Interviewer: This site on peptidyl-tRNA hydrolase mixes small nonpolar side chains with lysines, histidines and glutamines. How does a minibinder cover the greasy patches while satisfying their polar neighbours?

The target is: MKQAIVARADLGMGRGKLAAQVAHASLSAYEDTDSQTRKRWKGEGQKKVVLKANGESELFQLADKAERAGIPHAIIRDAGHTQLDPGTVTALAVGPADDESVDRVTGDLSLY

The starting binder is: QSIAQRRVGLTKKQVAKLRVLLREFLKKYNGEITAENAAEFIIDAIDDGILTPKEAHGLYSVMDEVVDEEPGISIADLITKVLYQ

Predicted complex (target, then binder):
């Protein structure tokens, strides 16, 4: 099982900002995941992969794919601190789910 | 009082438990914290009963504010600062 977090590489986020957005997306998708799946994923080591996206439209297209596949997901917007404009879409988490299901949504993306 | 107590409203007991979890986490990853590992820390804190989901979101928000004040801060230093300073 794995969770894929897709983050906007085009925004130029620093390491700390990226970590905050990734953690928020991971948590939000986890909160929408059923307890049996949560337990399995955690028991297997909480595998995560952080992938690149080039823009907001790509994140929404992937979110739509996840929705149609019935996979837990969450879009994250930044609160509007100094690095980014308020409401900027920064990340999408997909899963946790089995590797094949996550790969059908995000399998074409490069690692961050 | 730490930033977590002042800004998130966490109790002294909660922060003490988060500090224990952070030490275990840093040992597990040899002091090297990635974005993936930061997410794991927050999720483990919820599942261990240390934080509610609301408090975890509050902690994330404070981390985001600190990183805007110190853009070059490492992920390990960010979590440490929020829990100890």
């Amino acid at each position: 099982m794995k969770q894929a977090i897709v983050a906007r590489a085009d925004l130029g986020m620093g390491r700390g900002k990226l970590a905050a957005q990734v953690a928020h997306a991971s948590l939000s998708a986890y909160e929408d995941t059923d307890s049996q799946t949560r337990k399995r994923w955690k028991g297997e080591g909480q595998k995560k992969v952080v992938l690149k996206a080039n823009g907001e439209s790509e994140l929404f297209q992937l979110a739509d794919k996840a929705e149609r596949a019935g996979i837990p997901h969450a879009i994250i917007r930044d609160a509007g601190h100094t690095q980014l404009d308020p409401g900027t879409v920064t990340a999408l988490a997909v899963g946790p789910a089995d590797d094949e299901s996550v790969d059908r949504v995000t399998g074409d993306l490069s690692l961050y | 009082q730490s930033i977590a107590q002042r800004r998130v409203g966490l109790t002294k007991k909660q922060v003490a438990k988060l500090r224990v979890l952070l030490r275990e986490f840093l040992k597990k990853y040899n002091g090297e914290i990635t974005a993936e590992n930061a997410a794991e820390f927050i999720i483990d804190a919820i599942d261990d009963g240390i934080l509610t989901p609301k408090e975890a979101h509050g902690l994330y928000s404070v981390m985001d504010e600190v990183v805007d004040e110190e853009p070059g801060i490492s992920i390990a230093d960010l979590i440490t600062k929020v829990l100890y300073q």

Designer: We can compare swaps in the binder by the target residues they touch. All structures and binding outcomes here are computed predictions, not measurements.

Interviewer: Take Glu36→Trp + Ile43→His. The binder's Glu36 rests against the target's Lys48 and Val50, and its Ile43 against Tyr30 and Trp41.

Designer: This mutant greatly underperforms the start in silico. Trp36 loses Val50, while His43 leaves Tyr30 and hydrogen-bonds to Ser26 and Gln46. Those bonds may not repay the lost nonpolar packing.

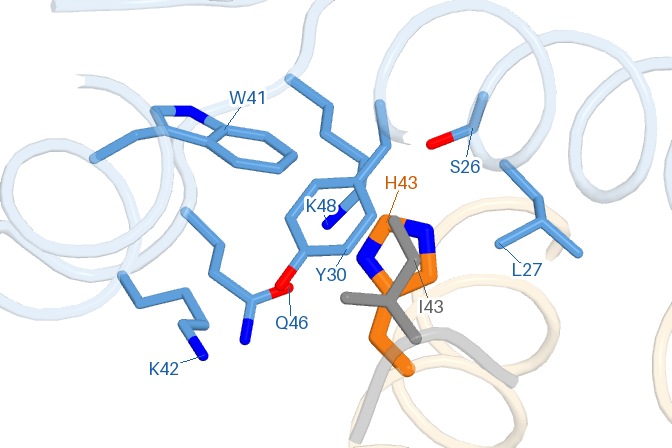
Ile43→His near target Ser26, Tyr30 and Trp41, with the old side chain gray, the new orange and target residues blue. The close-ups each come from a single predicted structure, whose polar contacts are dashed; the text follows the consensus of the predictions, so the two can differ.

Interviewer: And Asp64→His + Pro71→Tyr? Asp64 pairs with Lys17 and hydrogen-bonds to Gln21, near the like-charged Asp78; Pro71 grazes Gln83.

Designer: They are predicted to impair binding. His64 hydrogen-bonds to Lys17 without the salt bridge, and Tyr71 finds no lasting partner. Histidine may fit this polar cluster awkwardly.

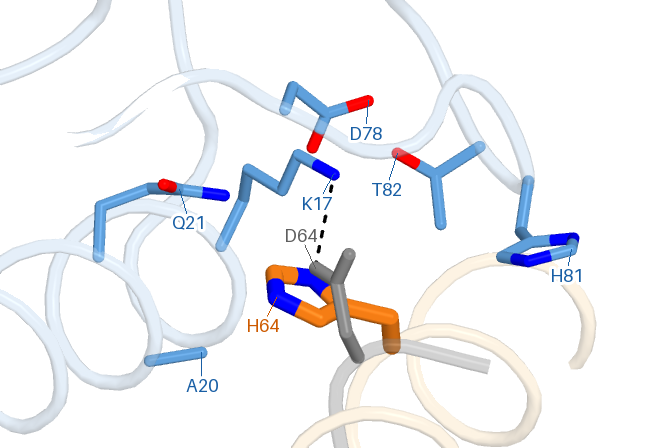
Asp64→His beside target Lys17, Gln21 and Asp78.

Interviewer: What about Ile43→Glu + Asp64→Gly, at the contacts with Tyr30 and Lys17?

Designer: Predicted binding is severely impaired. Glu43 reaches Ser26 and Lys48 but abandons Tyr30, and Gly64 hardly meets Lys17. Burying a charge beside Trp41 is probably costly.

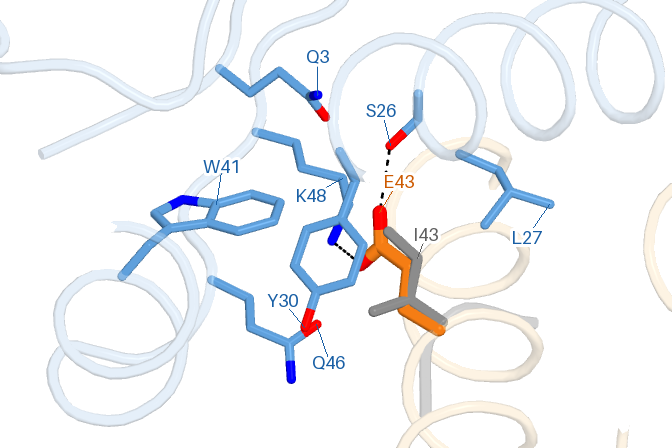
Ile43→Glu among target Ser26, Trp41 and Lys48.

Interviewer: Ala39→Trp + Asp64→Val? Ala39 nestles against Ala23 and Lys48, and Asp64 is Lys17's partner.

Designer: The pair is predicted to destabilize the complex greatly. No reliable bound arrangement emerges, so crowding by tryptophan is only a guess.

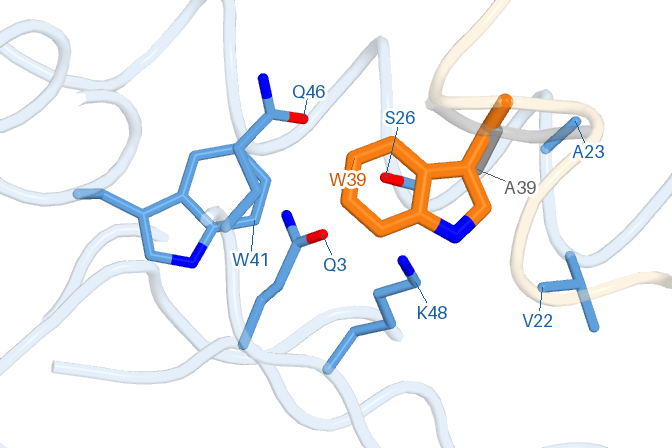
Ala39→Trp with target Val22, Ala23 and Lys48.

Interviewer: Consider Ala39→Val + Val67→Tyr, where alanine faces Ala23 and valine covers Gly16 and Lys17.

Designer: It underperforms heavily in silico. Val39 adds Val22 and Ser26, and Tyr67 adds Gly14, but binder Asp68 loses its salt bridge to Lys17. Extra bulk may shift the binder's seating.

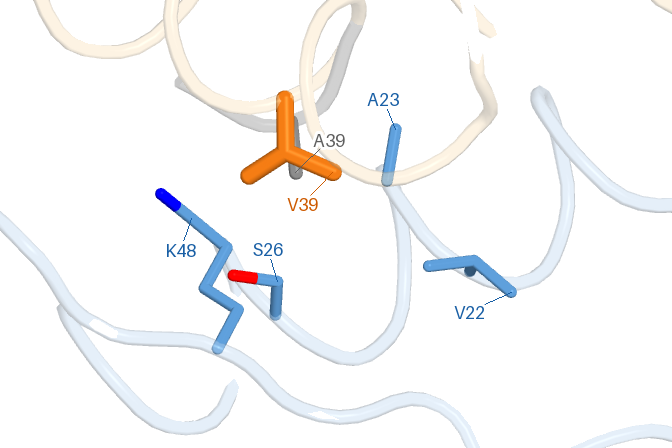
Ala39→Val beside target Val22, Ala23 and Ser26.

Interviewer: How does Ile43→Val + His57→Asn fare? Ile43 meets Tyr30 and Trp41; His57 hydrogen-bonds to His24 and Glu31.

Designer: It is predicted to impair binding. Val43 loses Trp41, and Asn57 makes neither hydrogen bond. Despite new contacts elsewhere, both side chains seem too short.

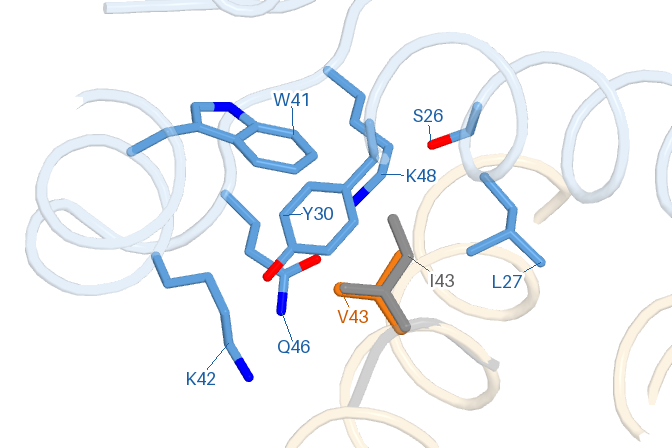
Ile43→Val near target Tyr30, Trp41 and Gln46.

Interviewer: Ala35→Pro + Asp64→Ser? Ala35 sits on Ala19 and Val22, and Asp64 lies near both Lys17 and Asp78.

Designer: This outperforms the start in silico and becomes the running best. Pro35 adds Leu18, and Ser64 hydrogen-bonds to Lys17. Proline plausibly extends the nonpolar contact, while serine stays polar without repelling Asp78.

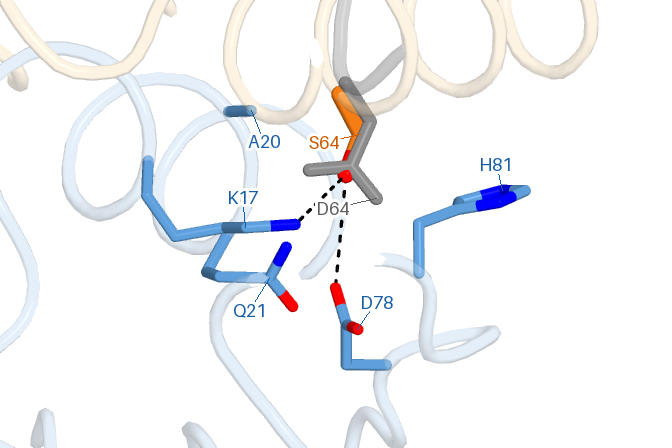
Asp64→Ser among target Lys17, Gln21 and Asp78.

Interviewer: From there, Tyr60→Trp + Val67→Ile? Tyr60 hydrogen-bonds to His24; Val67 touches Gly16 and Lys17.

Designer: The swaps are predicted to destabilize the complex. Trp60 trades His24 for Ala20, Ile67 keeps only Gly16, and binder Ser64 loses its bond to Lys17. The larger ring may displace their shared helix.

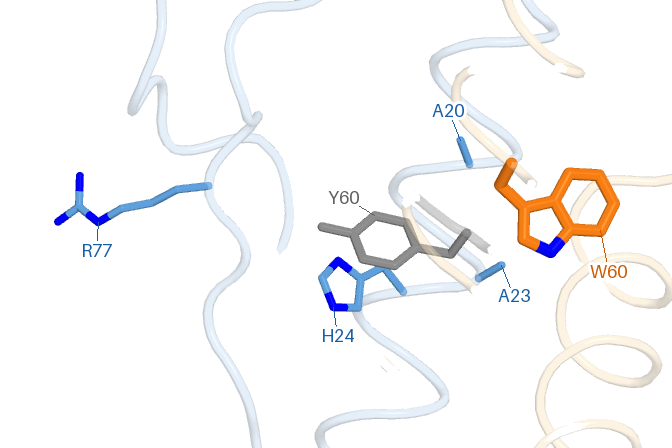
Tyr60→Trp beside target Ala20, Ala23 and His24.

Interviewer: And Glu36→Ile + Ala38→Ser? Glu36 lies along Lys48 and Val50, while Ala38 brushes Ala19.

Designer: Predicted binding is essentially unchanged, so neither is kept. Ile36 has the same partners and Ser38 remains peripheral, which may explain the tie.

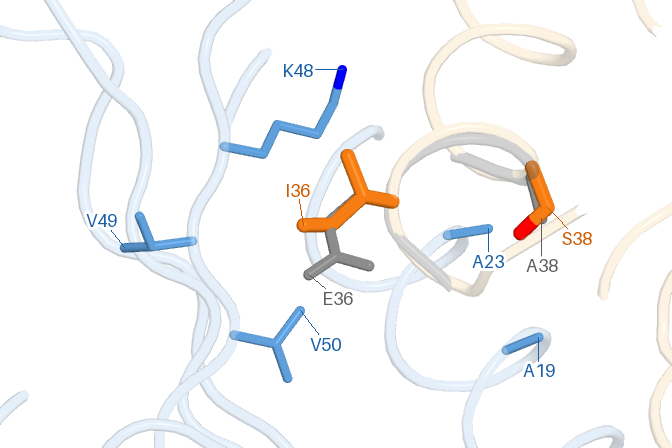
Glu36→Ile + Ala38→Ser with target Ala19, Lys48 and Val50.

Interviewer: What of Pro35→Ala + Pro71→Asn? Pro35 covers Leu18, Ala19 and Val22; Pro71 skims Gln83.

Designer: That mutant underperforms by a wide margin in silico. Ala35 loses Leu18, while Asn71 still skims Gln83. I suspect position 35, though the loop swap could also matter.

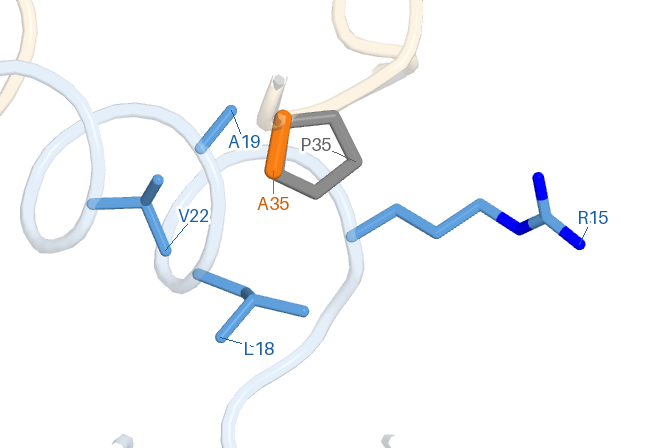
Pro35→Ala near target Leu18, Ala19 and Val22.

Interviewer: Glu36→Gln + Val67→Trp? The glutamate contacts Lys48 and Val50, the valine Gly16 and Lys17.

Designer: Together they are predicted to stabilize the complex, and both join the running best. Gln36 keeps the same partners, and Trp67 extends to Gly14. A neutral amide may be easier to bury, or the ring may add useful coverage.

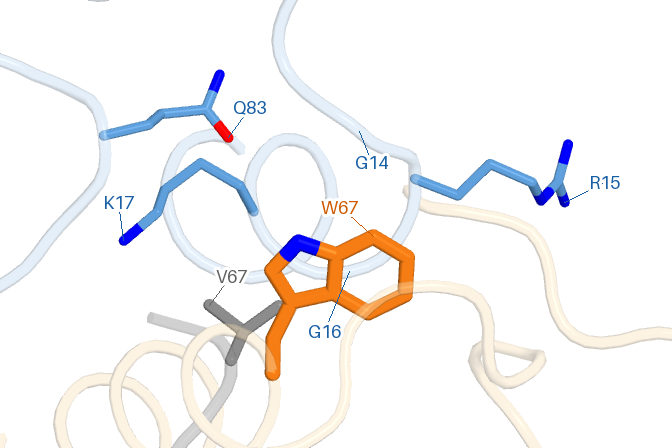
Val67→Trp beside target Gly14, Gly16 and Lys17.

Interviewer: Now Gln36→Trp + Asp47→Tyr. Gln36 touches Lys48 and Val50; Asp47 hydrogen-bonds to Tyr30 and forms a salt bridge with Lys42.

Designer: Modelled binding is sharply impaired. Trp36 retains both neighbours, but Tyr47 merely leans on Lys42. Losing aspartate's two polar links is a likely cause.

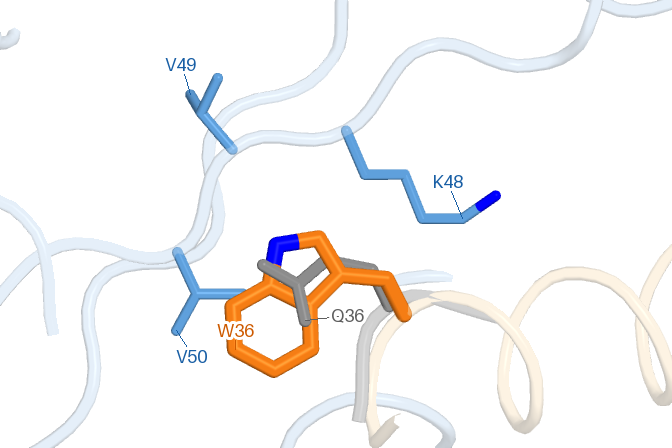
Gln36→Trp with target Lys48 and Val50.

Interviewer: Pro35→Ala + Gln36→Glu, at the contacts with Leu18 and Lys48 respectively?

Designer: The modelled complex is strongly destabilized. Glu36 keeps glutamine's contacts, while Ala35 again loses Leu18. That strengthens the case for proline without isolating it.

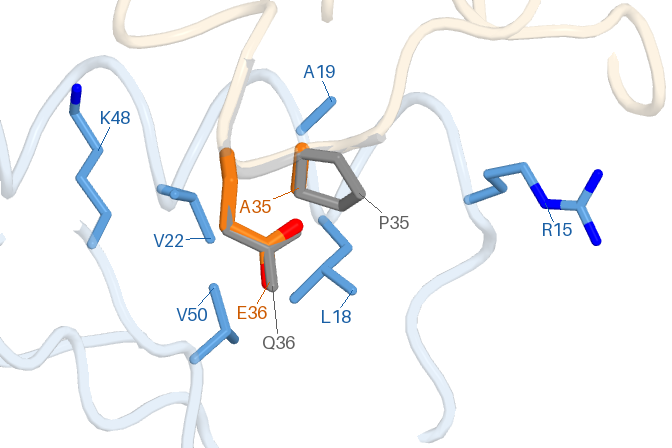
Pro35→Ala + Gln36→Glu near target Leu18, Val22 and Lys48.

Interviewer: How about His57→Asn + Ser64→Tyr? His57 now only grazes His24, and Ser64 hydrogen-bonds to Lys17.

Designer: It falls far below the running best in silico. Its placement is too uncertain to read contacts from, though tyrosine may be too large for serine's space.

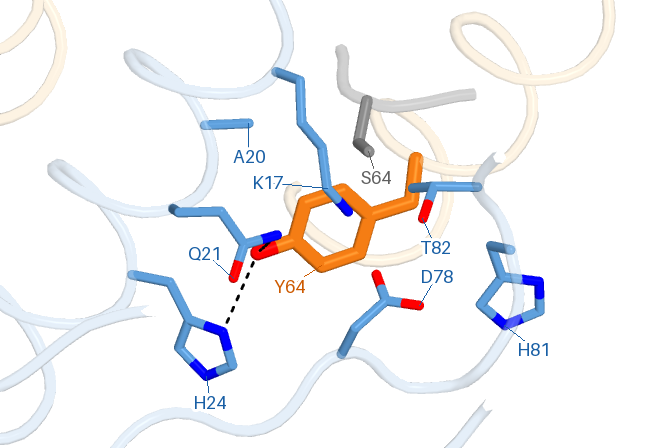
Ser64→Tyr with target Lys17, Gln21 and Asp78.

Interviewer: Ile43→Gln + Asp47→Ile? Here Ile43 touches Ser26, Tyr30, Trp41 and Gln46, while Asp47 holds Tyr30 and Lys42.

Designer: These are predicted to impair binding greatly. Gln43 makes only glancing contacts, and Ile47 touches Lys42 without pairing charges. Each position apparently gets the chemistry the other needs.

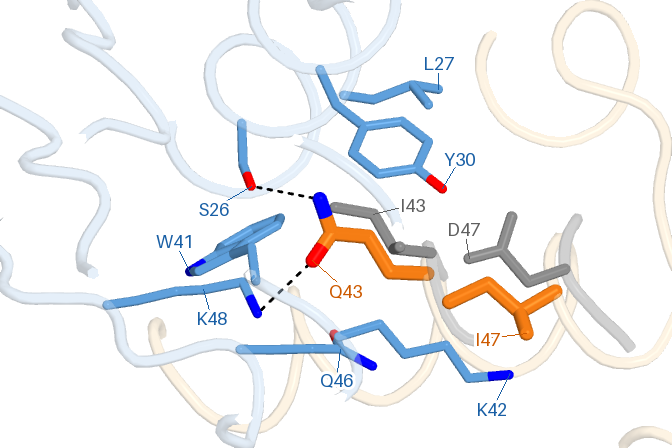
Ile43→Gln + Asp47→Ile among target Tyr30, Trp41 and Lys42.

Interviewer: And Ile33→Thr + Ile75→Tyr? Ile33 brushes Arg15; Ile75 rests on Arg15 and Ala19.

Designer: A large destabilization is predicted. Thr33 has no consistent contact, and Tyr75 keeps only Ala19. Packing against Arg15 may therefore matter.

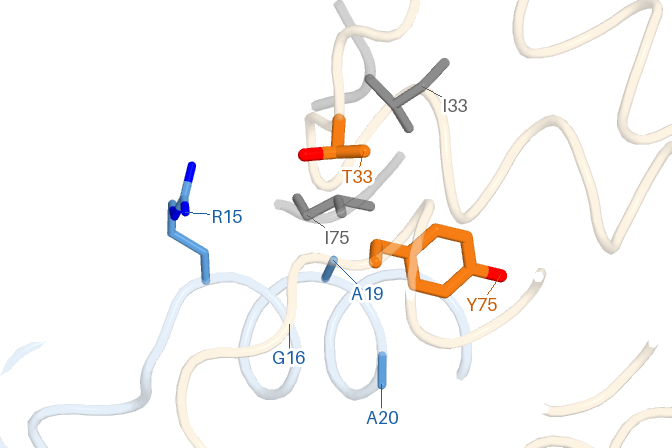
Ile33→Thr + Ile75→Tyr near target Arg15 and Ala19.

Interviewer: Consider Glu40→Asn + Tyr60→His. Glu40 meets Gln46, and Tyr60 covers Ala23 while bonding to His24.

Designer: This underperforms badly in silico. Asn40 gains a hydrogen bond to Lys48; His60 adds Leu27 but loses the bond to His24. The contacts don't readily explain so large a drop.

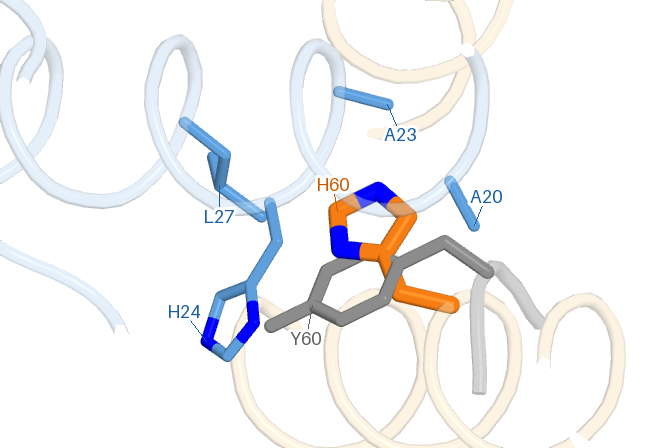
Tyr60→His beside target Ala23, His24 and Leu27.

Interviewer: Tyr60→Ile + Trp67→Gly? The tyrosine lies on Ala23 and His24, the tryptophan across Gly14, Gly16 and Lys17.

Designer: The pair is predicted to improve binding and is carried forward. Ile60 covers Ala20, Ala23 and His24, while Gly67 scarcely reaches the target. Binder His57 and Ser61 gain hydrogen bonds to His24, so shedding bulk may let their helix settle.

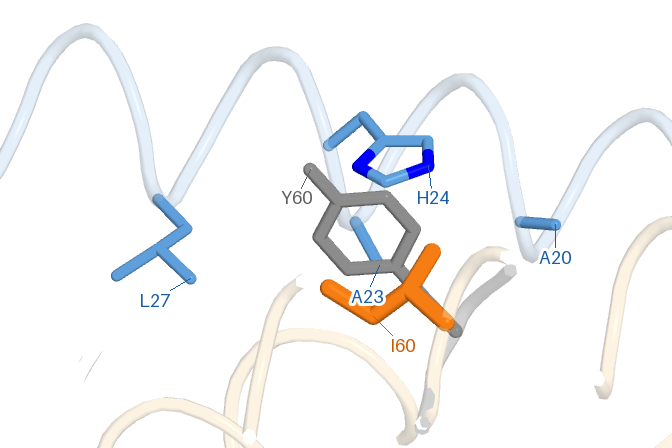
Tyr60→Ile beside target Ala20, Ala23 and His24.

Interviewer: Which design comes out best overall?

Designer: That one, which far outperforms the start in silico and has a confidently modelled interface. It carries Ala35→Pro + Glu36→Gln + Tyr60→Ile + Asp64→Ser + Val67→Gly.

Its sequence is: QSIAQRRVGLTKKQVAKLRVLLREFLKKYNGEITPQNAAEFIIDAIDDGILTPKEAHGLISVMSEVGDEEPGISIADLITKVLYQ

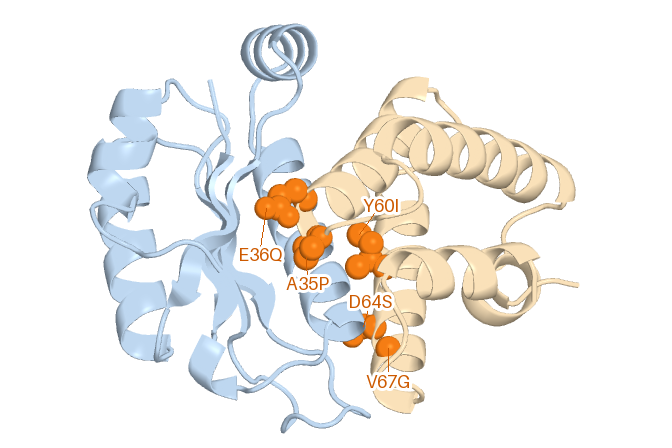
The final complex, with the target pale blue, the binder pale orange and side chains that differ from the start as orange spheres.

Interviewer: So what does this target want from a binder?

Designer: Two binder helices carry most of the interface, and because swaps come in pairs, individual preferences are inferences. On one helix, the predictions favor Pro35 against Leu18, Gln36 along Lys48 and Val50, and a small Ala39 facing Ala23. They also favor nonpolar Ile43 against Tyr30 and Trp41, with Asp47 bonding to Tyr30 and Lys42.

On the other, they favor compact, nonpolar Ile60 over Ala20 and Ala23, paired with Gly67, plus His57 bonding to His24 and a small, neutral, polar Ser64 by Lys17. Beyond these helices, Ile75 covers Arg15. The binder changes to avoid are added bulk at 39 or 64, tryptophan at 36, polar residues at 43 and loss of the carboxylate at 47.